Scientist: The target is thioredoxin-2 from Pelobates. Where does our 85-residue minibinder sit on it?

Target sequence: MIEVYDDDELRDKVKQCAGKLCVITFNSVGCGACKQTTKLLEGLSEQMPDVTFIKVDVKKADEFVQKYKISGVPAFMFLIDGVIAECFQGGNTDYLRKTIERLYSQC

Starting binder: SRRELQRALRRRFLAAGQRLLEEKADRLSSDEMWFAMRLIAAGFSAYFARKRQSPGLSEEELRRLFEEMRRRMEEALRRFLEEVQ

Folding the sequences together gives this model.
Amino acid sequence: MIEVYDDDELRDKVKQCAGKLCVITFNSVGCGACKQTTKLLEGLSEQMPDVTFIKVDVKKADEFVQKYKISGVPAFMFLIDGVIAECFQGGNTDYLRKTIERLYSQC
Amino acid sequence: SRRELQRALRRRFLAAGQRLLEEKADRLSSDEMWFAMRLIAAGFSAYFARKRQSPGLSEEELRRLFEEMRRRMEEALRRFLEEVQ
Repeated sequence: MIEVYDDDELRDKVKQCAGKLCVITFNSVGCGACKQTTKLLEGLSEQMPDVTFIKVDVKKADEFVQKYKISGVPAFMFLIDGVIAECFQGGNTDYLRKTIERLYSQC
Repeated sequence: SRRELQRALRRRFLAAGQRLLEEKADRLSSDEMWFAMRLIAAGFSAYFARKRQSPGLSEEELRRLFEEMRRRMEEALRRFLEEVQ
């Protein structure tokens, strides 16, 4: 899984995902639900090398947080060709896995 | 090819919803923004399901299905965005 540390890195990595599924997780330090979902995503990233998984701390992504009005962590955005195909906030790991599997089958 | 057409239509569908959302984004709360983004995603999911149920569509028929479902998604999104004003 790719970790990015500011909005410029995040934007650059998203551009590199053209034509592929891109999964962005917005996390924060000390978030228990983020630990569970990050562990799931790390496992999926090993199984799906053609999907780009990006982790970013919300405190490092102020532009994205303001643009998309992120109000809680973990938050997830799923991009296909740079465009949002799915998104949600919250730490439901079953829903996260099923969402990724569904979108992956669509690619 | 047919696969290239389907990918292009997918991209256009999602982009159309995003453009409409971006026109009103400044006025939305967090909950409203995320609900609107999910309306776009739900519209695409419905389009994809209808397309899969009709595997023998010609390119012209596929474009017509795209336009019908895109219009339904945009109408639902506009209706929601008007309500939050």

Colleague: Two binder helices cover target residues Lys67 to Ser71, the stretch from Ile80 to Gln89, which is mostly strand, and the helix ending at Gln106. All structures and binding effects here are computed predictions, not measurements. Each round mutates the template, meaning the best design so far.

Scientist: What happens with Trp34Ser and Phe48Tyr, both in binder helix 2?

Colleague: Predicted affinity decreases. Trp34 lies against target Cys87, Phe88 and Gln89 and hydrogen-bonds to the Tyr68 backbone, whereas serine hardly reaches that surface. Binder Arg38 also loses its hydrogen bond to target Cys87. Tyr48 adds one to the target's Ser105 backbone, so the missing indole is the likelier cause.

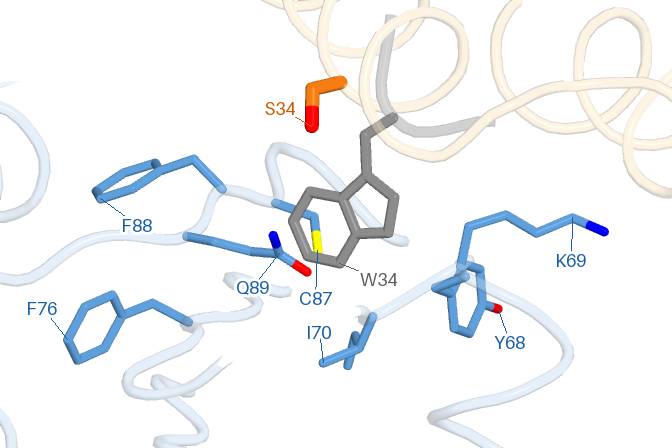
Trp34Ser, with the old side chain gray, the new one orange, and target residues including Tyr68, Cys87 and Phe88 blue. Here and below, any dashes link polar atoms that lie close in one sampled model; the description keeps to bonds found in a majority of the models.

Scientist: And Arg10Ala in helix 1 with Arg38Phe in helix 2?

Colleague: That pair decreases predicted affinity. Arg10 forms a salt bridge with target Asp81, and Arg38 with target Glu86, and both hydrogen-bond to the target backbone. Neither nonpolar replacement holds a steady contact, so either loss could matter.

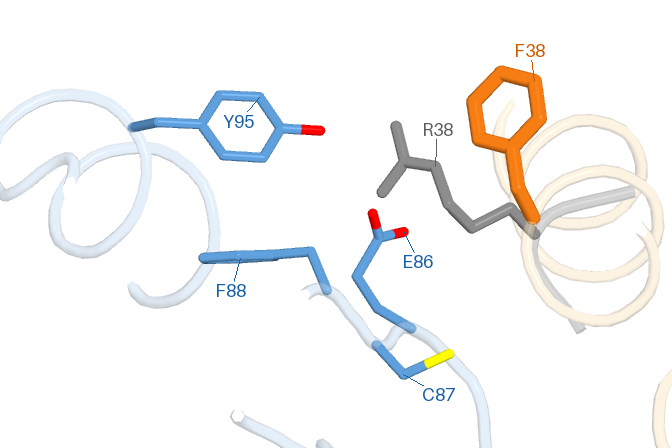
Arg38Phe beside target Glu86, Cys87, Phe88 and Tyr95.

Scientist: What about Arg10Asp with Leu28Glu, in the connecting loop?

Colleague: Predicted affinity decreases sharply, and the binder can no longer be placed reliably. Aspartate may be repelled by target Asp81, which arginine complements. However, Leu28, whose backbone bonds to target Lys69, changes too, so the cause is uncertain.

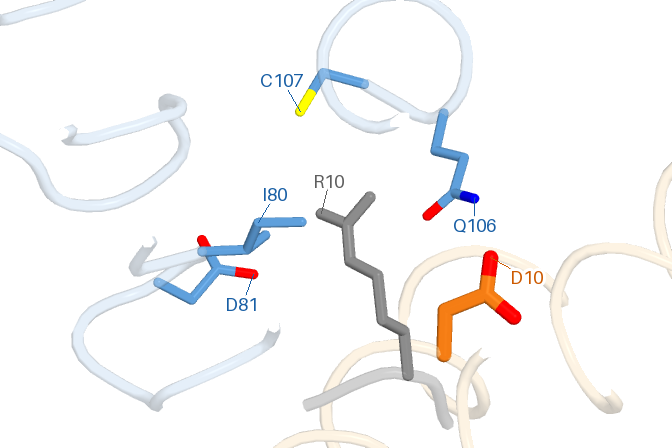
Arg10Asp overlaid on the template's pose, near target Ile80, Asp81 and Gln106.

Scientist: How do Leu20Ile in helix 1 and Phe48Val fare?

Colleague: Predicted affinity increases, and both enter the template. Position 20 has no steady target contact either way, and valine rests against target Gln106 as phenylalanine does. The contacts don't explain the gain.

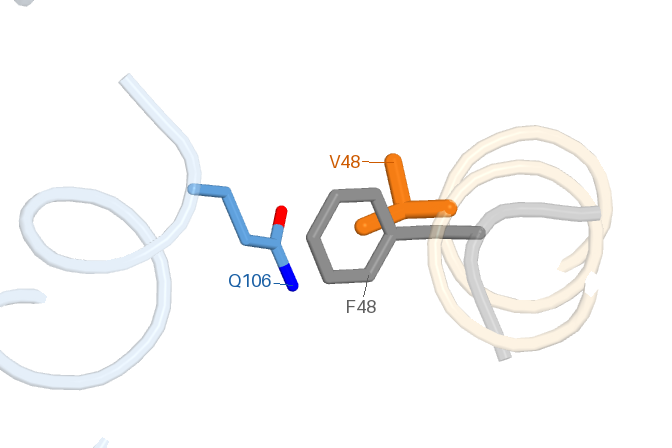
Phe48Val beside target Gln106.

Scientist: Next, Leu14Ala in helix 1 with Val48Tyr?

Colleague: There is little change in predicted affinity. Alanine keeps leucine's contact with target Val83 but loses Ala85, while Tyr48 adds a hydrogen bond to the target's Gln106 backbone. These effects may offset each other. The template stays.

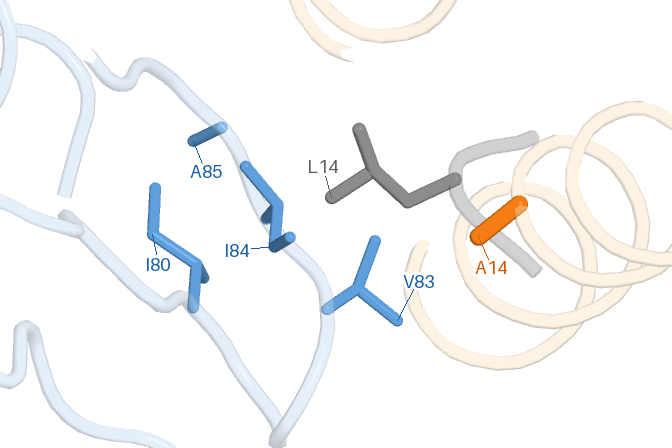
Leu14Ala near target Ile80, Val83, Ile84 and Ala85.

Scientist: What do Ser30Pro and Phe44Leu do in helix 2?

Colleague: They decrease predicted affinity. Ser30 hydrogen-bonds to target Ser71 and the Lys69 backbone, while proline, lacking a donor, merely rests against them. Leu44 keeps phenylalanine's contact with target Ala85 but loses Ile80. Both losses could contribute.

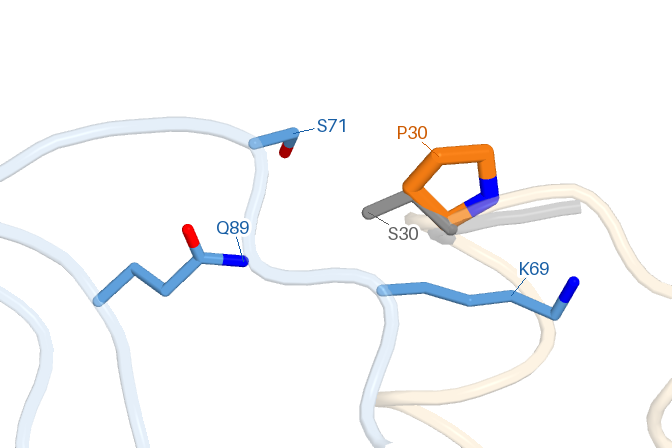
Ser30Pro beside target Lys69, Ser71 and Gln89.

Scientist: And Gln18Asn alone, in helix 1?

Colleague: Predicted affinity holds about level, so the template keeps glutamine. It lies against target Val83, while the shorter asparagine only grazes Val83 and Ile84. An amide probably gains little from these nonpolar residues.

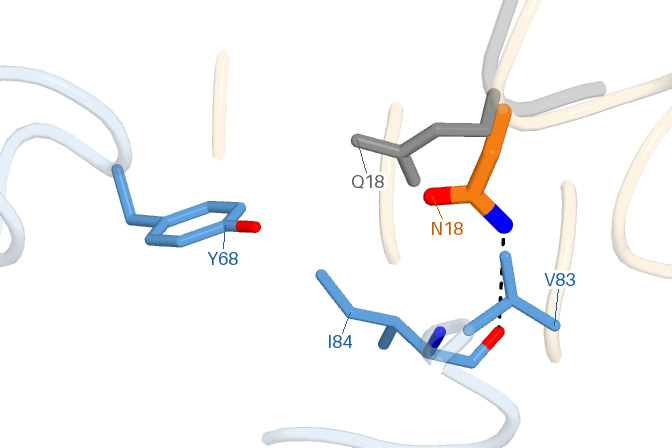
Gln18Asn near target Tyr68, Val83 and Ile84.

Scientist: What about Gln18Phe?

Colleague: Predicted affinity increases, and Phe18 joins the template. The ring covers target Val83 and Ile84, where glutamine engages just Val83. This lone mutation earns the credit, probably by burying more hydrophobic surface.

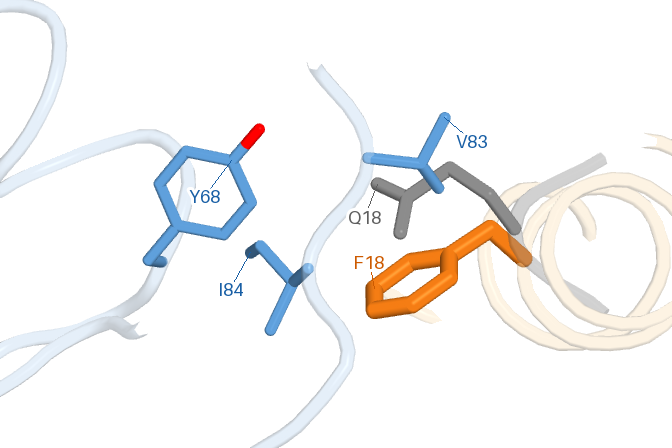
Gln18Phe near target Tyr68, Val83 and Ile84.

Scientist: How does the round with Arg38Ile and Phe44Glu go?

Colleague: It brings a large decrease in predicted affinity. Isoleucine loses the salt bridge to target Glu86 and the hydrogen bond to the Cys87 backbone. Glu44 gives up target Ala85 and only brushes Gln106. Charge probably suits that nonpolar spot poorly, though the two effects aren't separated.

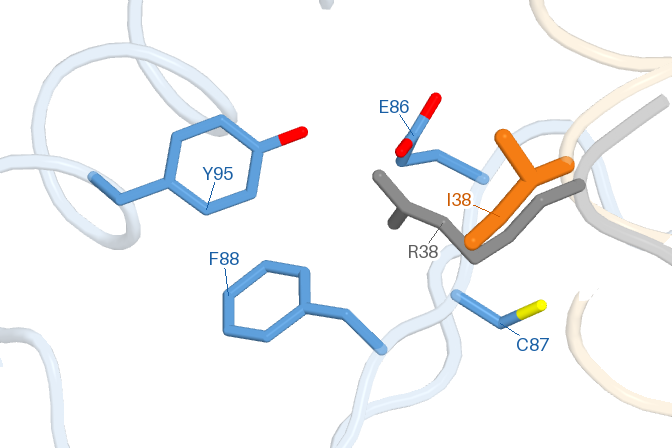
Arg38Ile beside target Glu86, Cys87, Phe88 and Tyr95.

Scientist: And Arg12Ala in helix 1 with Arg38Gln?

Colleague: Predicted affinity is essentially unchanged, and neither is kept. Position 12 has no lasting target contact before or after. Gln38 loses the salt bridge but still bonds to the target's Cys87 backbone, suggesting that this hydrogen bond matters more than the charge.

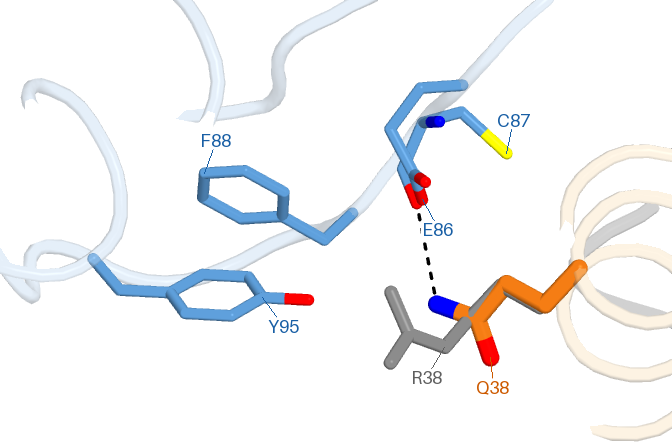
Arg38Gln beside target Glu86, Cys87, Phe88 and Tyr95.

Scientist: What follows from Ala15Ile in helix 1 and Arg52Glu in helix 2?

Colleague: An increase in predicted affinity, so both are carried forward. The larger Ile15 settles against target Val83, which alanine scarcely reaches. Glu52 loses arginine's hydrogen bonds to target Ser105. Added packing may outweigh that loss, or the charge change may itself help.

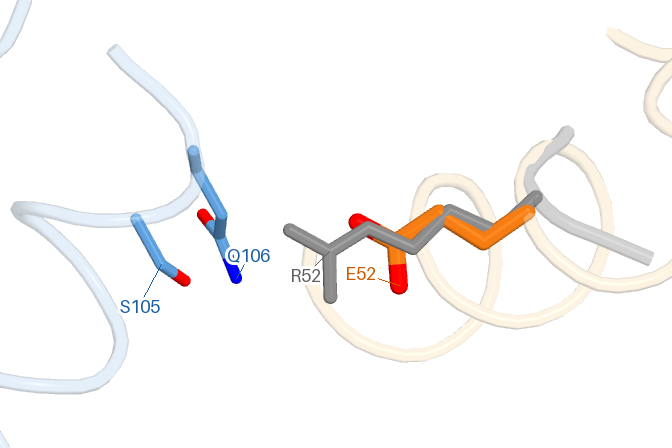
Arg52Glu near target Ser105 and Gln106.

Scientist: Then Met33Arg and Phe44Met, in helix 2?

Colleague: Predicted affinity decreases steeply. Arg33 retains methionine's contacts with target Tyr68 and Lys69 and adds a hydrogen bond to the Lys67 backbone, but brings positive charge near two lysines. Met44 loses the contact with target Ala85. Repulsion, lost packing or both could be responsible.

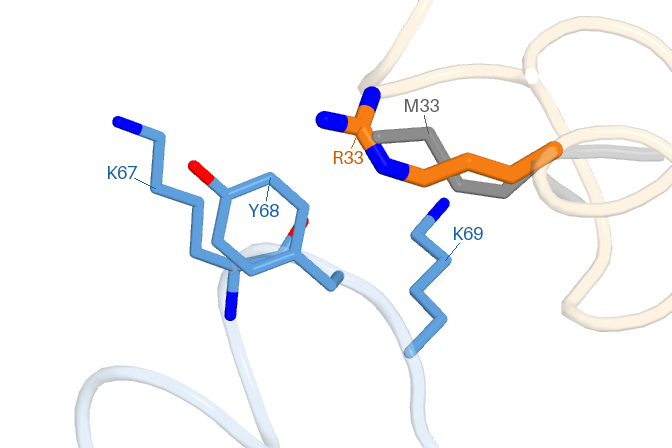
Met33Arg beside target Lys67, Tyr68 and Lys69.

Scientist: What about Glu22Asp and Lys24Tyr, in helix 1?

Colleague: Together they increase predicted affinity and enter the template. Neither position steadily touches the target, before or after. Packing against target Val83 shifts from binder Ile15 to Phe18, but that doesn't clearly explain the gain.

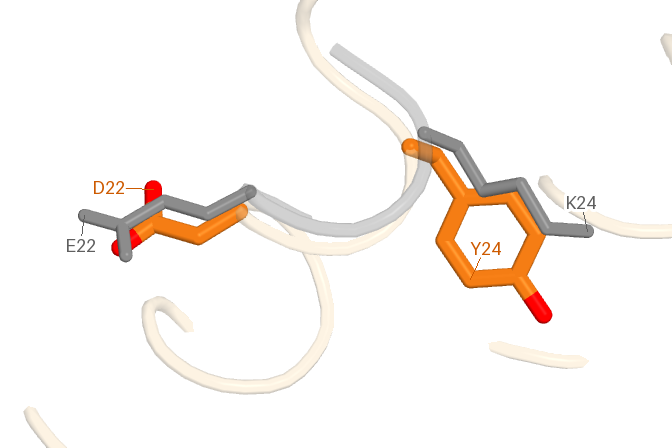
Glu22Asp and Lys24Tyr, with no target residue close enough to draw.

Scientist: And Ser45Tyr, in helix 2?

Colleague: Here predicted affinity decreases. Tyrosine leans on target Arg102, which serine only skims, but binder Arg10 loses its salt bridge to target Asp81. Binder Phe18 and Phe44 also lose target Val83 and Ile80, respectively. The bulky ring may nudge the binder out of position.

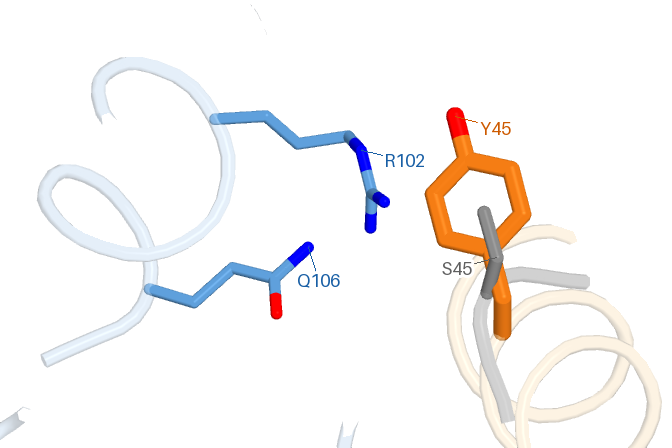
Ser45Tyr near target Arg102 and Gln106.

Scientist: What does Arg11Ser do in helix 1?

Colleague: It leaves predicted affinity about the same and isn't adopted. Arginine's packing against target Asp81 gives way to a serine hydrogen bond, apparently an even trade.

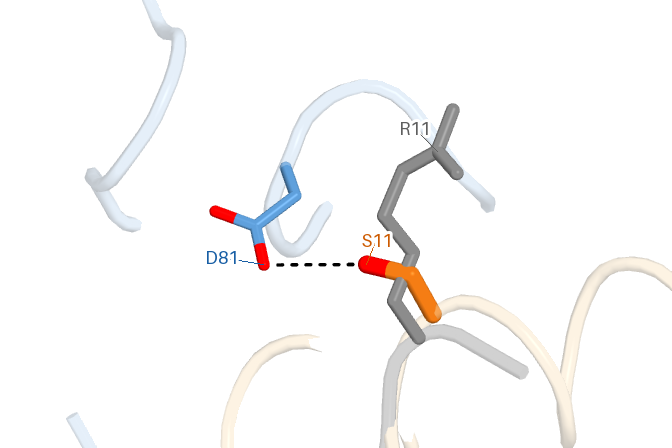
Arg11Ser beside target Asp81.

Scientist: How about Ile15Leu with Ser29Gly, in the loop?

Colleague: Predicted affinity hardly moves, and the template stands. Leucine sits against target Val83, which Ile15 now only grazes, and position 29 just brushes target Lys69 either way. Both sites seem tolerant of these swaps.

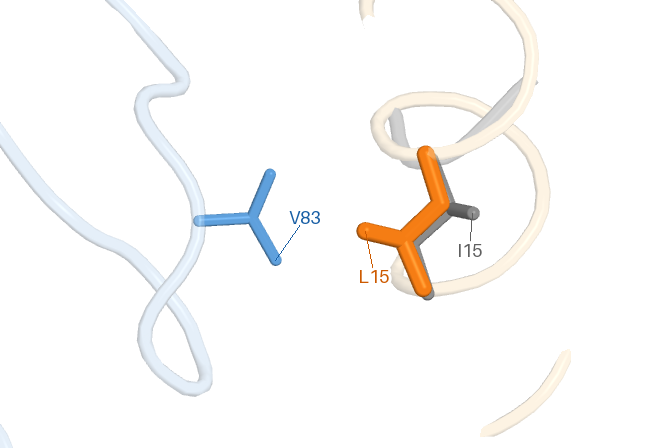
Ile15Leu beside target Val83.

Scientist: And Met37Phe with Ala41Val, in helix 2?

Colleague: Predicted affinity decreases greatly. Phe37 keeps methionine's contacts with target Tyr68 and Cys87, and Val41 touches target Ala85 as well as Glu86. Yet binder Arg10 loses its salt bridge, and binder Met33 and Trp34 lose target Tyr68 and Met77, respectively. Bulkier, stiffer side chains mid-interface may disturb the surrounding fit.

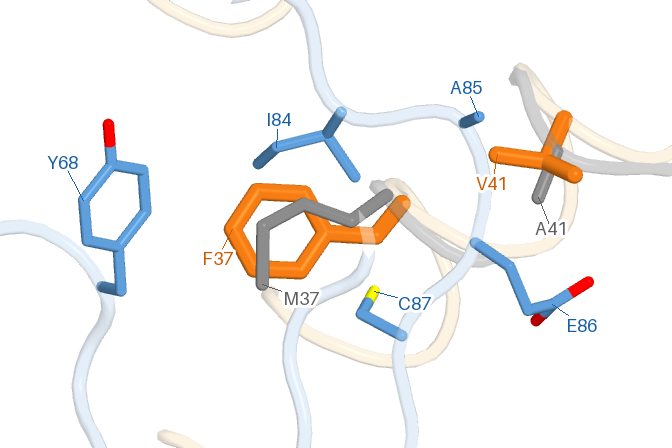
Met37Phe and Ala41Val near target Tyr68, Ala85, Glu86 and Cys87.

Scientist: Which design is best overall?

Colleague: The template carrying Ala15Ile, Gln18Phe, Leu20Ile, Glu22Asp, Lys24Tyr, Phe48Val and Arg52Glu. Its predicted affinity is far above the starting binder's, and its interface is modelled with confidence.

Final binder: SRRELQRALRRRFLIAGFRILDEYADRLSSDEMWFAMRLIAAGFSAYVARKEQSPGLSEEELRRLFEEMRRRMEEALRRFLEEVQ

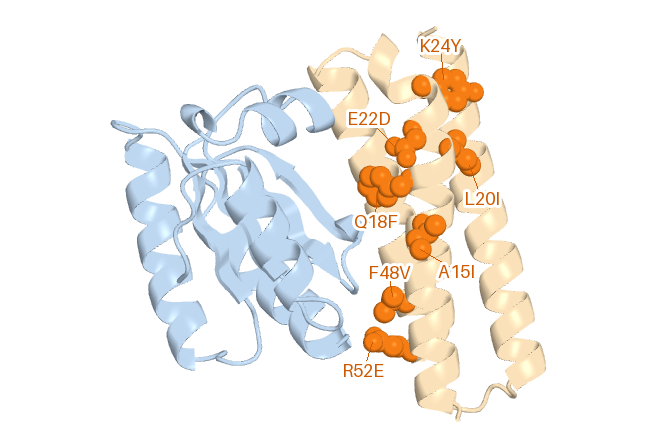
The final complex, with the target pale blue, the binder pale orange, and side chains that differ from the start as orange spheres.

Scientist: So what does this target want from a binder?

Colleague: The predictions favor a hydrophobic face held by polar anchors. Binder Trp34 spreads a large ring across target Met77 and Cys87 to Gln89, while the binder's flexible Met33 and Met37 meet target Tyr68. Binder Leu14, Phe18 and Phe44 cover the target's nonpolar patch of Ile80 and Val83 to Ala85, with the clearest evidence for Phe18. Valine suffices at binder position 48.

For anchors, they favor Arg10 opposite target Asp81, Ser30 bonding to target Lys69 and Ser71, and a long hydrogen-bond donor at 38, arginine or glutamine, reaching the target's Cys87 backbone.

They disfavor tyrosine at binder position 45. With less certainty, because the mutations come paired, they also disfavor shrinking Trp34, replacing Phe44, removing those anchors, placing an acid at 10 or a positive charge at 33, and enlarging 37 and 41 together. A new contact appears to be worth little if it displaces the ones already there.